Side-chain changes in a minibinder against glutathione-specific gamma-glutamylcyclotransferase

The target is glutathione-specific gamma-glutamylcyclotransferase from Alphaproteobacteria.

Target sequence: MNNHISNNIISNWVFAYGSLMWRPNFKYSEMIPAVINGWQRDMCIISIHYRGTSSKPGLVSGLKPGGSCQGRAYKVSDKDLNDVVKYLDARELITNVYTPEYKEIVLKDNRIVKARVYISNVSHKHYVGNISENEKVNFLRQGIGSEGRSIEYLKNIIEQLSKLEIVDQGLIHLLQLCNKP

Starting binder sequence: QSLFDLIDELEDMGPELAEAAREMKEILREAESGSGDPSESFFEISEIISDLMDEYGDDPEFLEFAREFREAF

In silico complex, binder last:
Amino acid sequence: MNNHISNNIISNWVFAYGSLMWRPNFKYSEMIPAVINGWQRDMCIISIHYRGTSSKPGLVSGLKPGGSCQGRAYKVSDKDLNDVVKYLDARELITNVYTPEYKEIVLKDNRIVKARVYISNVSHKHYVGNISENEKVNFLRQGIGSEGRSIEYLKNIIEQLSKLEIVDQGLIHLLQLCNKP
Amino acid sequence: QSLFDLIDELEDMGPELAEAAREMKEILREAESGSGDPSESFFEISEIISDLMDEYGDDPEFLEFAREFREAF
Repeated sequence: MNNHISNNIISNWVFAYGSLMWRPNFKYSEMIPAVINGWQRDMCIISIHYRGTSSKPGLVSGLKPGGSCQGRAYKVSDKDLNDVVKYLDARELITNVYTPEYKEIVLKDNRIVKARVYISNVSHKHYVGNISENEKVNFLRQGIGSEGRSIEYLKNIIEQLSKLEIVDQGLIHLLQLCNKP
Repeated sequence: QSLFDLIDELEDMGPELAEAAREMKEILREAESGSGDPSESFFEISEIISDLMDEYGDDPEFLEFAREFREAF
């Protein structure tokens, strides 16, 4: 039932919490900072090619239940909406680790809108949002994939968020743990 | 109609996509030989395609390939 709801286009808004914040690669008519409540950014998705291997997996980011997340909202014009959703679905759904949902977000100007967001598929075997911090540190330290180290991926996200004036305390804490002896 | 035939479409889309196609075929051959876990092999191939979207996501041929791949899996 949730898959049927997730496949319907019911809003012109897209919520970005990762690389789409600094590289959307789609047309939009409005961009504004926003917060989603009940979902938090985390290193909660296994990577076995990009930032790890099958034998030594690493982690990439996802949006998991709990907390809140500062991100960006993009409004897509009616004429572009179908193409943008087609692009985002192709980009985000290929691995099945994310699922599209429409969630309430609060825009910086206090508007409340529903936005398409690609949250973690918490039932997927490559979702690891509920493992301990020590286990996440082990994945991050071991993961080296085609695009480099999993720790460098985490570091880059923190740096890009900082350029957008977002301080993600959870990710910063996780990086500090990775750097301990 | 095979996954190999679908991946072959990438070989004519330039040297980077051709290299990705060769990598994907190697992963599939390992899964077919029984030396790898098929579900991990499909996940790995899916991750390769997802990573390529940053550079090739506005290329209509690549986007069509990705859609066909997703429908086949």

All structures and shifts in binding described here are computed predictions, untested by experiment.

(1) The first candidate is F43Y+R67E. Binder F43 rests against target I48, T95, V97, H124 and H126, while R67 sits near the like-charged target K86. The pair is predicted to boost binding and becomes the baseline. Y43 adds a hydrogen bond to the target's I46 backbone, and E67 replaces repulsion with a salt bridge; either could explain the gain.

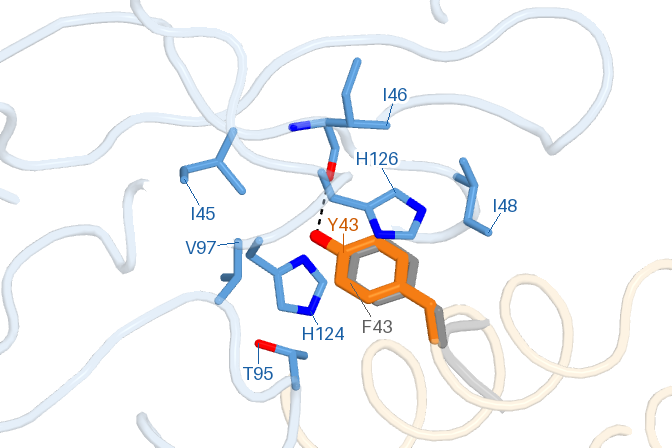
F43Y near target I46, I48 and H126, with the old side chain gray, the new one orange and target residues blue. Dashes in these pictures mark polar contacts in a single prediction; only those that persist from model to model count as bonds in the text.

(2) E47D+D54E alters helix 3, where E47 hydrogen-bonds to target S47 and the backbone of I48, H49 and Y50, and D54 pairs with target R91. Predicted binding diminishes sharply. E54 trades its partner for target R23 and N25, while D47 only grazes the surface, probably too short to reach the backbone groups.

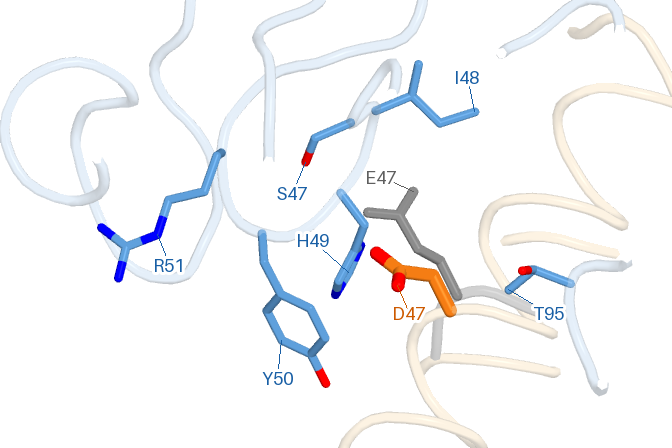
E47D beside target S47, I48, H49 and Y50.

(3) E47D+E67A changes the same hydrogen-bonding glutamate, along with the salt-bridge partner of target K86. This too is predicted to diminish binding greatly. D47 touches only target Y50, and A67 has no stable contact. The shared change, E47D, is the likely cause, although it is not tested alone.

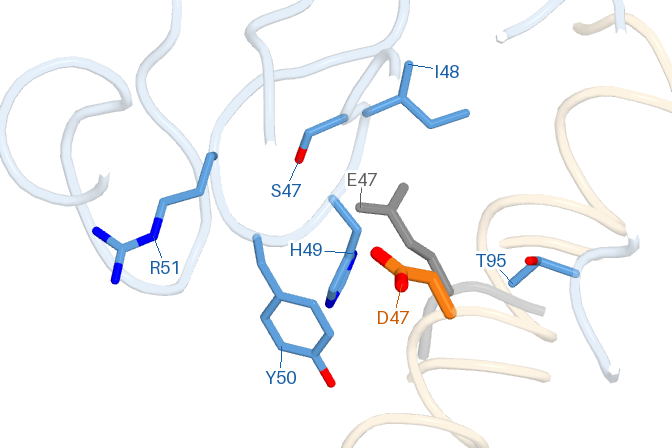
E47D with target residues S47 through R51.

(4) In Y43T+R70I, the outgoing tyrosine bonds to the target's I46 backbone, and the arginine lies against target L93 and I94. Binding is expected to diminish steeply. T43 retains only target I48 and H126, and I70 meets target A90 and I94. The smaller side chains plausibly leave both sites underfilled.

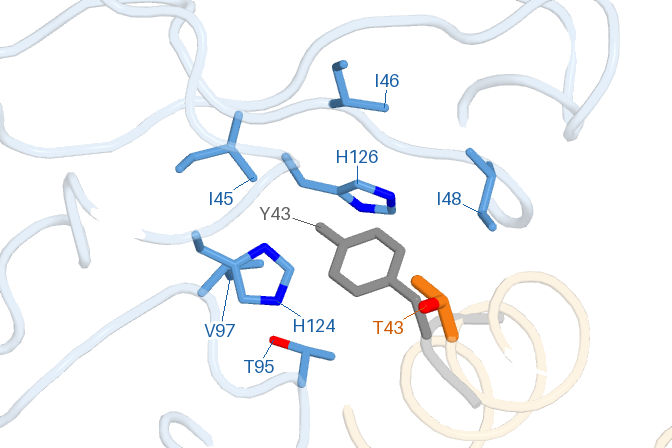
Y43T among target I46, I48, T95, H124 and H126.

(5) D51L+F69Q replaces an aspartate touching target Y50, near the acidic E147, and a helix 4 phenylalanine touching target I94. Predicted binding is essentially unchanged, so the baseline stays. L51 contacts both of the aspartate's neighbors, but Q69 scarcely reaches target I94. Relief of repulsion may offset lost packing.

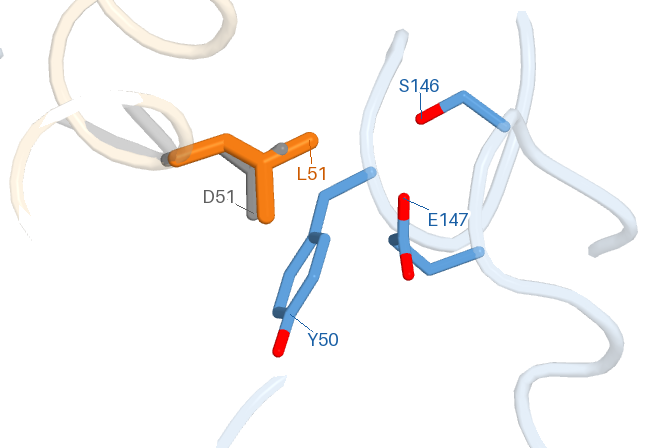
D51L near target Y50 and E147.

(6) E47M+L63I exchanges the glutamate bonded to the target's S47–Y50 segment and a helix 4 leucine resting on target K86. The candidate is predicted to diminish binding. M47 touches target S47 without hydrogen bonding, and I63 only brushes target K86 and A90. Either loss could be responsible.

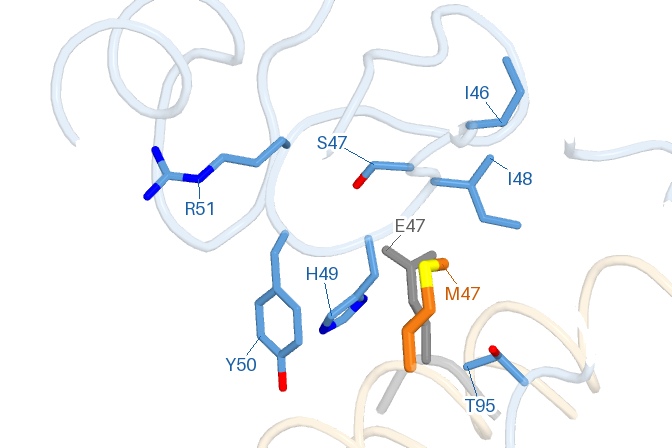
E47M beside target S47, H49 and Y50.

(7) D51I+D54Q removes two helix 3 charges, one near target Y50 and E147, the other paired with target R91. Modelled binding holds steady, and the baseline is kept. I51 still touches target Y50; Q54 leans on target R91 and makes a backbone hydrogen bond with target N25. Losing one repulsion and one attraction may balance out.

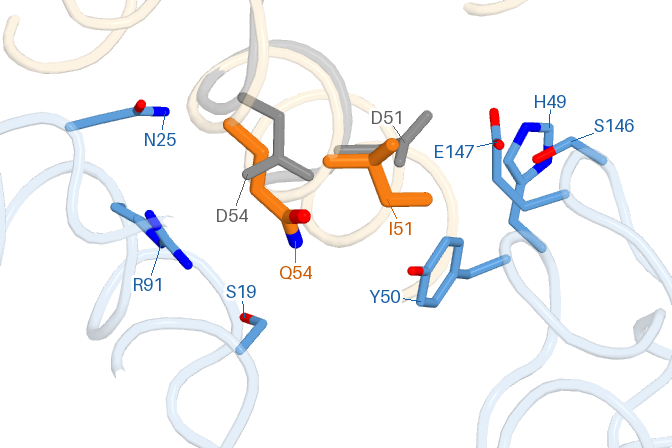
D51I+D54Q with target N25, Y50, R91 and E147.

(8) E44D+R70Y changes a glutamate lying against target I48 and H49 and an arginine lying against target L93 and I94. It is predicted to diminish binding severely. The binder cannot be placed reliably on the target, so no contacts are available to explain the result.

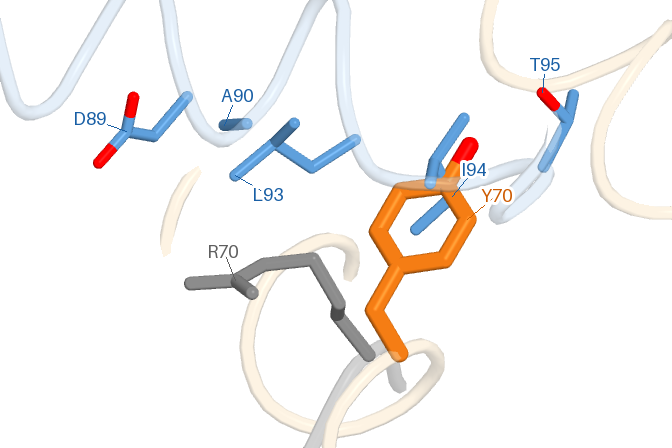
R70Y, overlaid on the baseline's pose, near target D89, L93 and I94.

(9) In E40D+D51H, the original E40 pairs with target K125 and bonds to H126, while D51 adjoins target Y50 and E147. These changes are predicted to boost binding and are carried forward. D40 preserves both interactions, and H51 packs against both neighbors. Replacing an acid beside target E147 probably helps, though the two contributions cannot be separated.

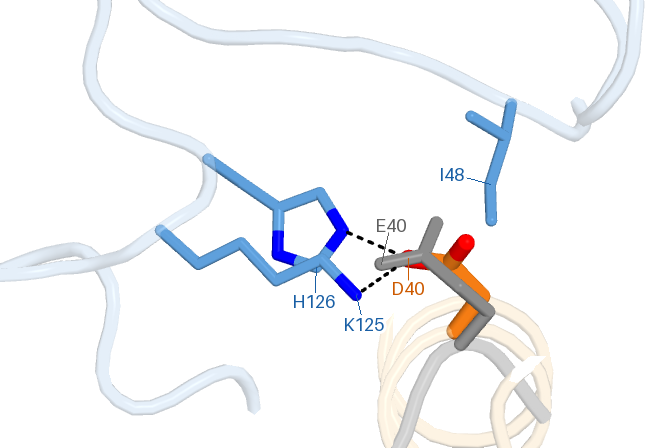
E40D beside target K125 and H126.

(10) E44L+E47V makes two glutamates nonpolar: E44, bonded to target H49, and E47, bonded to target S47 and the adjoining backbone. Computed binding diminishes markedly. L44 still covers target I48 and H49, but V47 reaches only target Y50. The remaining packing apparently cannot compensate for hydrogen bonds lost at both positions.

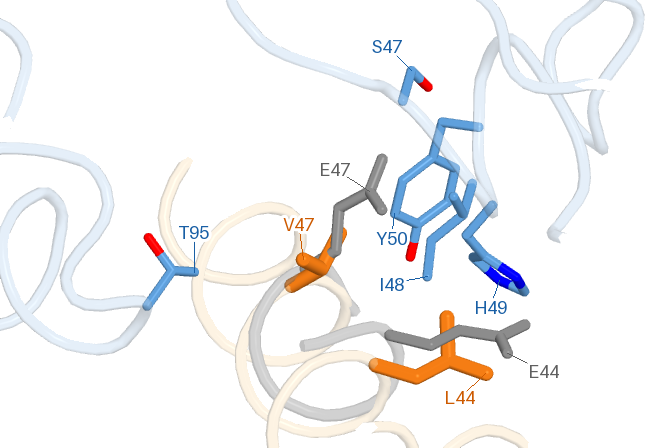
E44L+E47V along target S47 through Y50.

(11) S50N+M53W enlarges a serine bonded to the target's R91 backbone and a methionine set against target Y87, A90 and R91. The combination is predicted to diminish binding. Both new residues keep these contacts, and N50 adds target I94, so the local contacts offer no clear explanation.

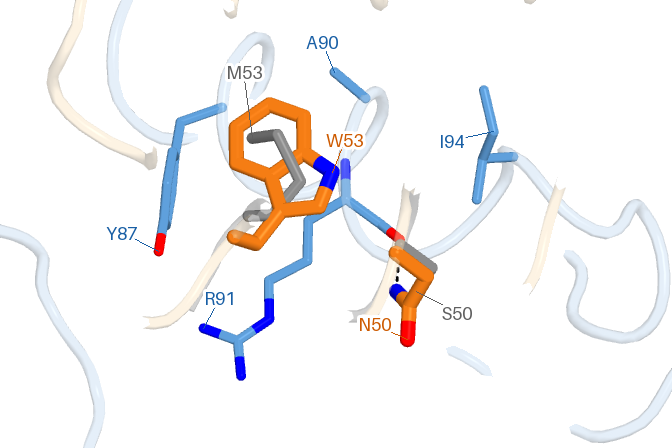
S50N+M53W facing target Y87, A90, R91 and I94.

(12) E47I+E67Q neutralizes the glutamates that engage the target's S47–Y50 segment and K86. Predicted binding is about the same, and the baseline stands. I47 contacts only target Y50, and Q67 has no lasting partner. The contacts do not explain this tolerance, which cautions against treating the E47 hydrogen bonds as indispensable.

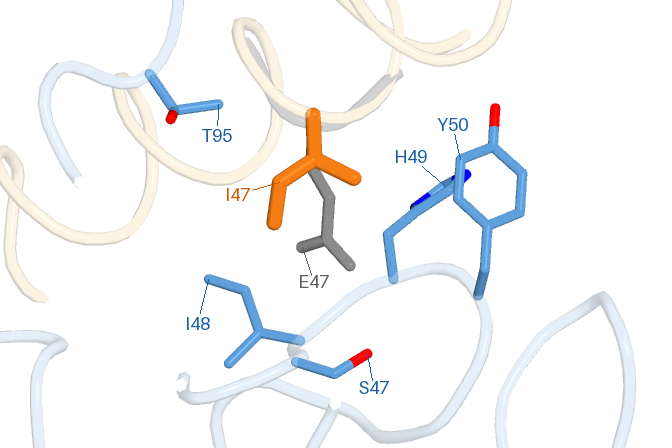
E47I near target S47, H49 and Y50.

(13) D40I+Y43I replaces the aspartate that engages target K125 and H126 and the tyrosine nestled among target I46, I48, T95, V97, H124 and H126. This is predicted to diminish binding substantially. I40 makes only glancing contact, and I43 keeps just target I48 and H126. Lost polar bonds and lost ring packing may both contribute.

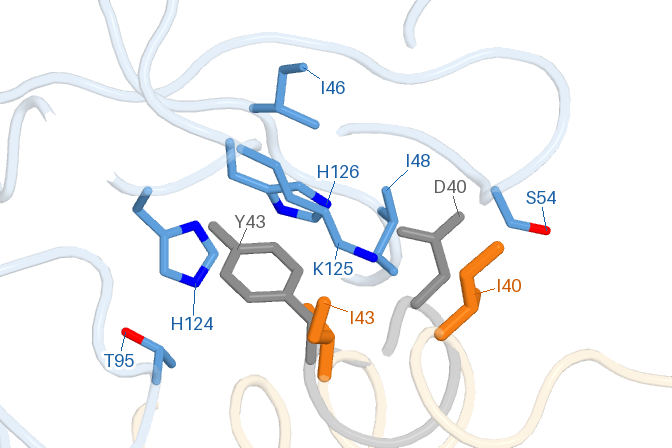
D40I+Y43I with target I48, H124, K125 and H126.

(14) Y43W+E47Y enlarges two residues that bond to the target backbone, the first at I46 and the second at I48 and H49. Modelled binding diminishes greatly. W43 shifts toward target N96, while Y47 takes over several of Y43's former partners and bonds to target H126. The backbone bonds disappear, suggesting that the added bulk displaces helix 3.

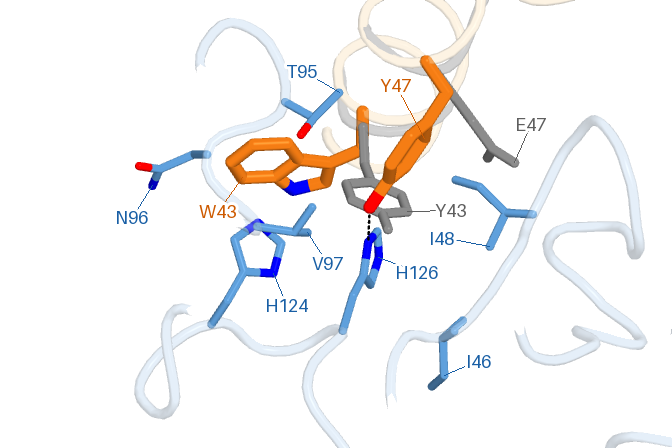
Y43W+E47Y among target I48, T95, N96 and H126.

(15) D58H+L63F changes a loop aspartate with no stable contact and the leucine resting on target K86. Together they are predicted to boost binding, and both enter the baseline. H58 bonds to the target's N25 backbone and touches Y87, while F63 spans target K86, Y87 and A90. This wider interface seems to outweigh the accompanying loss of binder E67's salt bridge.

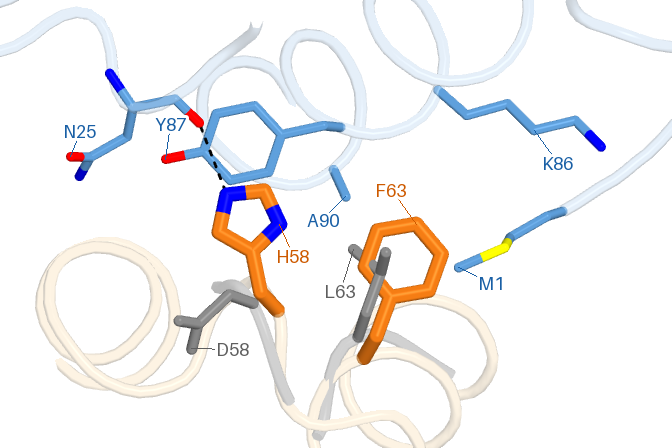
D58H+L63F near target N25, K86, Y87 and A90.

(16) D54E+E71D lengthens an aspartate paired with target R23 and R91 and shortens a helix 4 glutamate that lacks a steady partner. Expected binding stays level, leaving the baseline in place. E54 loses both salt bridges but still contacts target N25 and R91, and D71 remains unengaged. A bond regained between binder R70 and the target's D89 backbone may compensate.

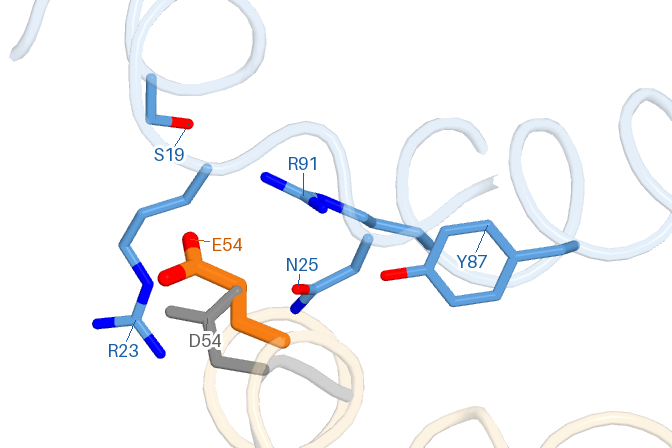
D54E beside target R23, N25 and R91.

(17) E44D+S50F replaces residues hydrogen-bonded to target H49 and the R91 backbone, respectively. It is predicted to leave binding much the same and is not adopted. D44 keeps the glutamate's contacts, while F50 lies across target R91, E92 and I94, perhaps exchanging a hydrogen bond for packing of similar value.

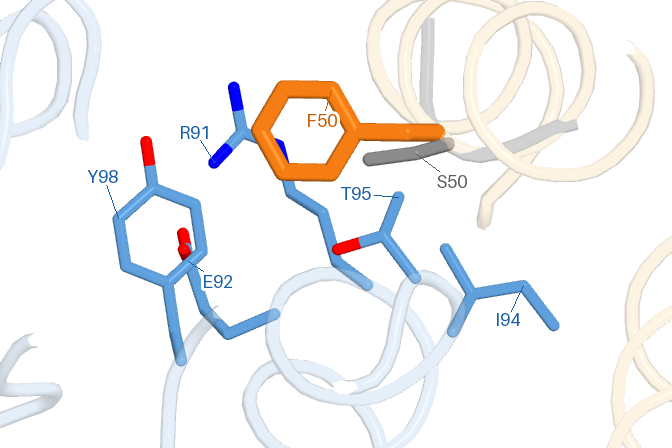
S50F against target R91, E92 and I94.

The best design is candidate 15, which carries E40D+F43Y+D51H+D58H+L63F+R67E. Relative to the start, these changes are predicted to boost binding greatly, and the interface is modelled with confidence.

Final binder sequence: QSLFDLIDELEDMGPELAEAAREMKEILREAESGSGDPSDSFYEISEIISHLMDEYGHDPEFFEFAEEFREAF

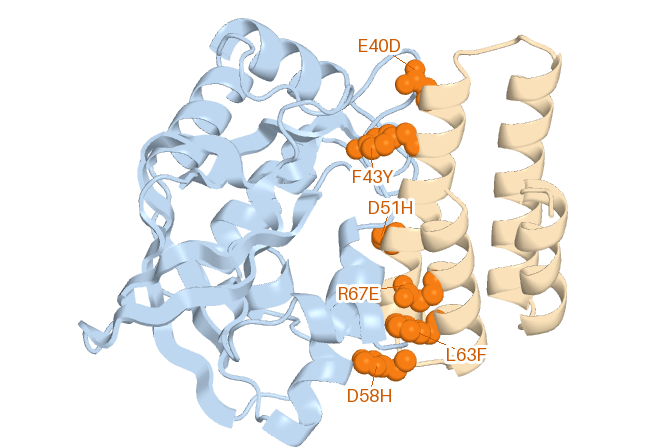
The final complex, with the target pale blue, the binder pale orange and side chains that differ from the start as orange spheres.

The predictions favor an interface carried by binder helix 3. Position 43 suits tyrosine, which combines ring packing with a bond to the target's I46 backbone; candidates with threonine, isoleucine or tryptophan there all fare much worse. Position 47 suits glutamate, which reaches the target's S47–Y50 segment. Its replacements are best avoided, since only the isoleucine candidate holds level.

Around this core, the favored binder has an acid at 40 for target K125, histidine rather than an acid at 51 beside target E147, and a polar residue at 54 near target N25 and R91. Histidine at 58 and phenylalanine at 63 extend the interface over target Y87. Binder M53 and R70 are safer retained, whereas the salt bridge from position 67 appears dispensable. Because every candidate combines two changes, these preferences for individual positions remain inferences.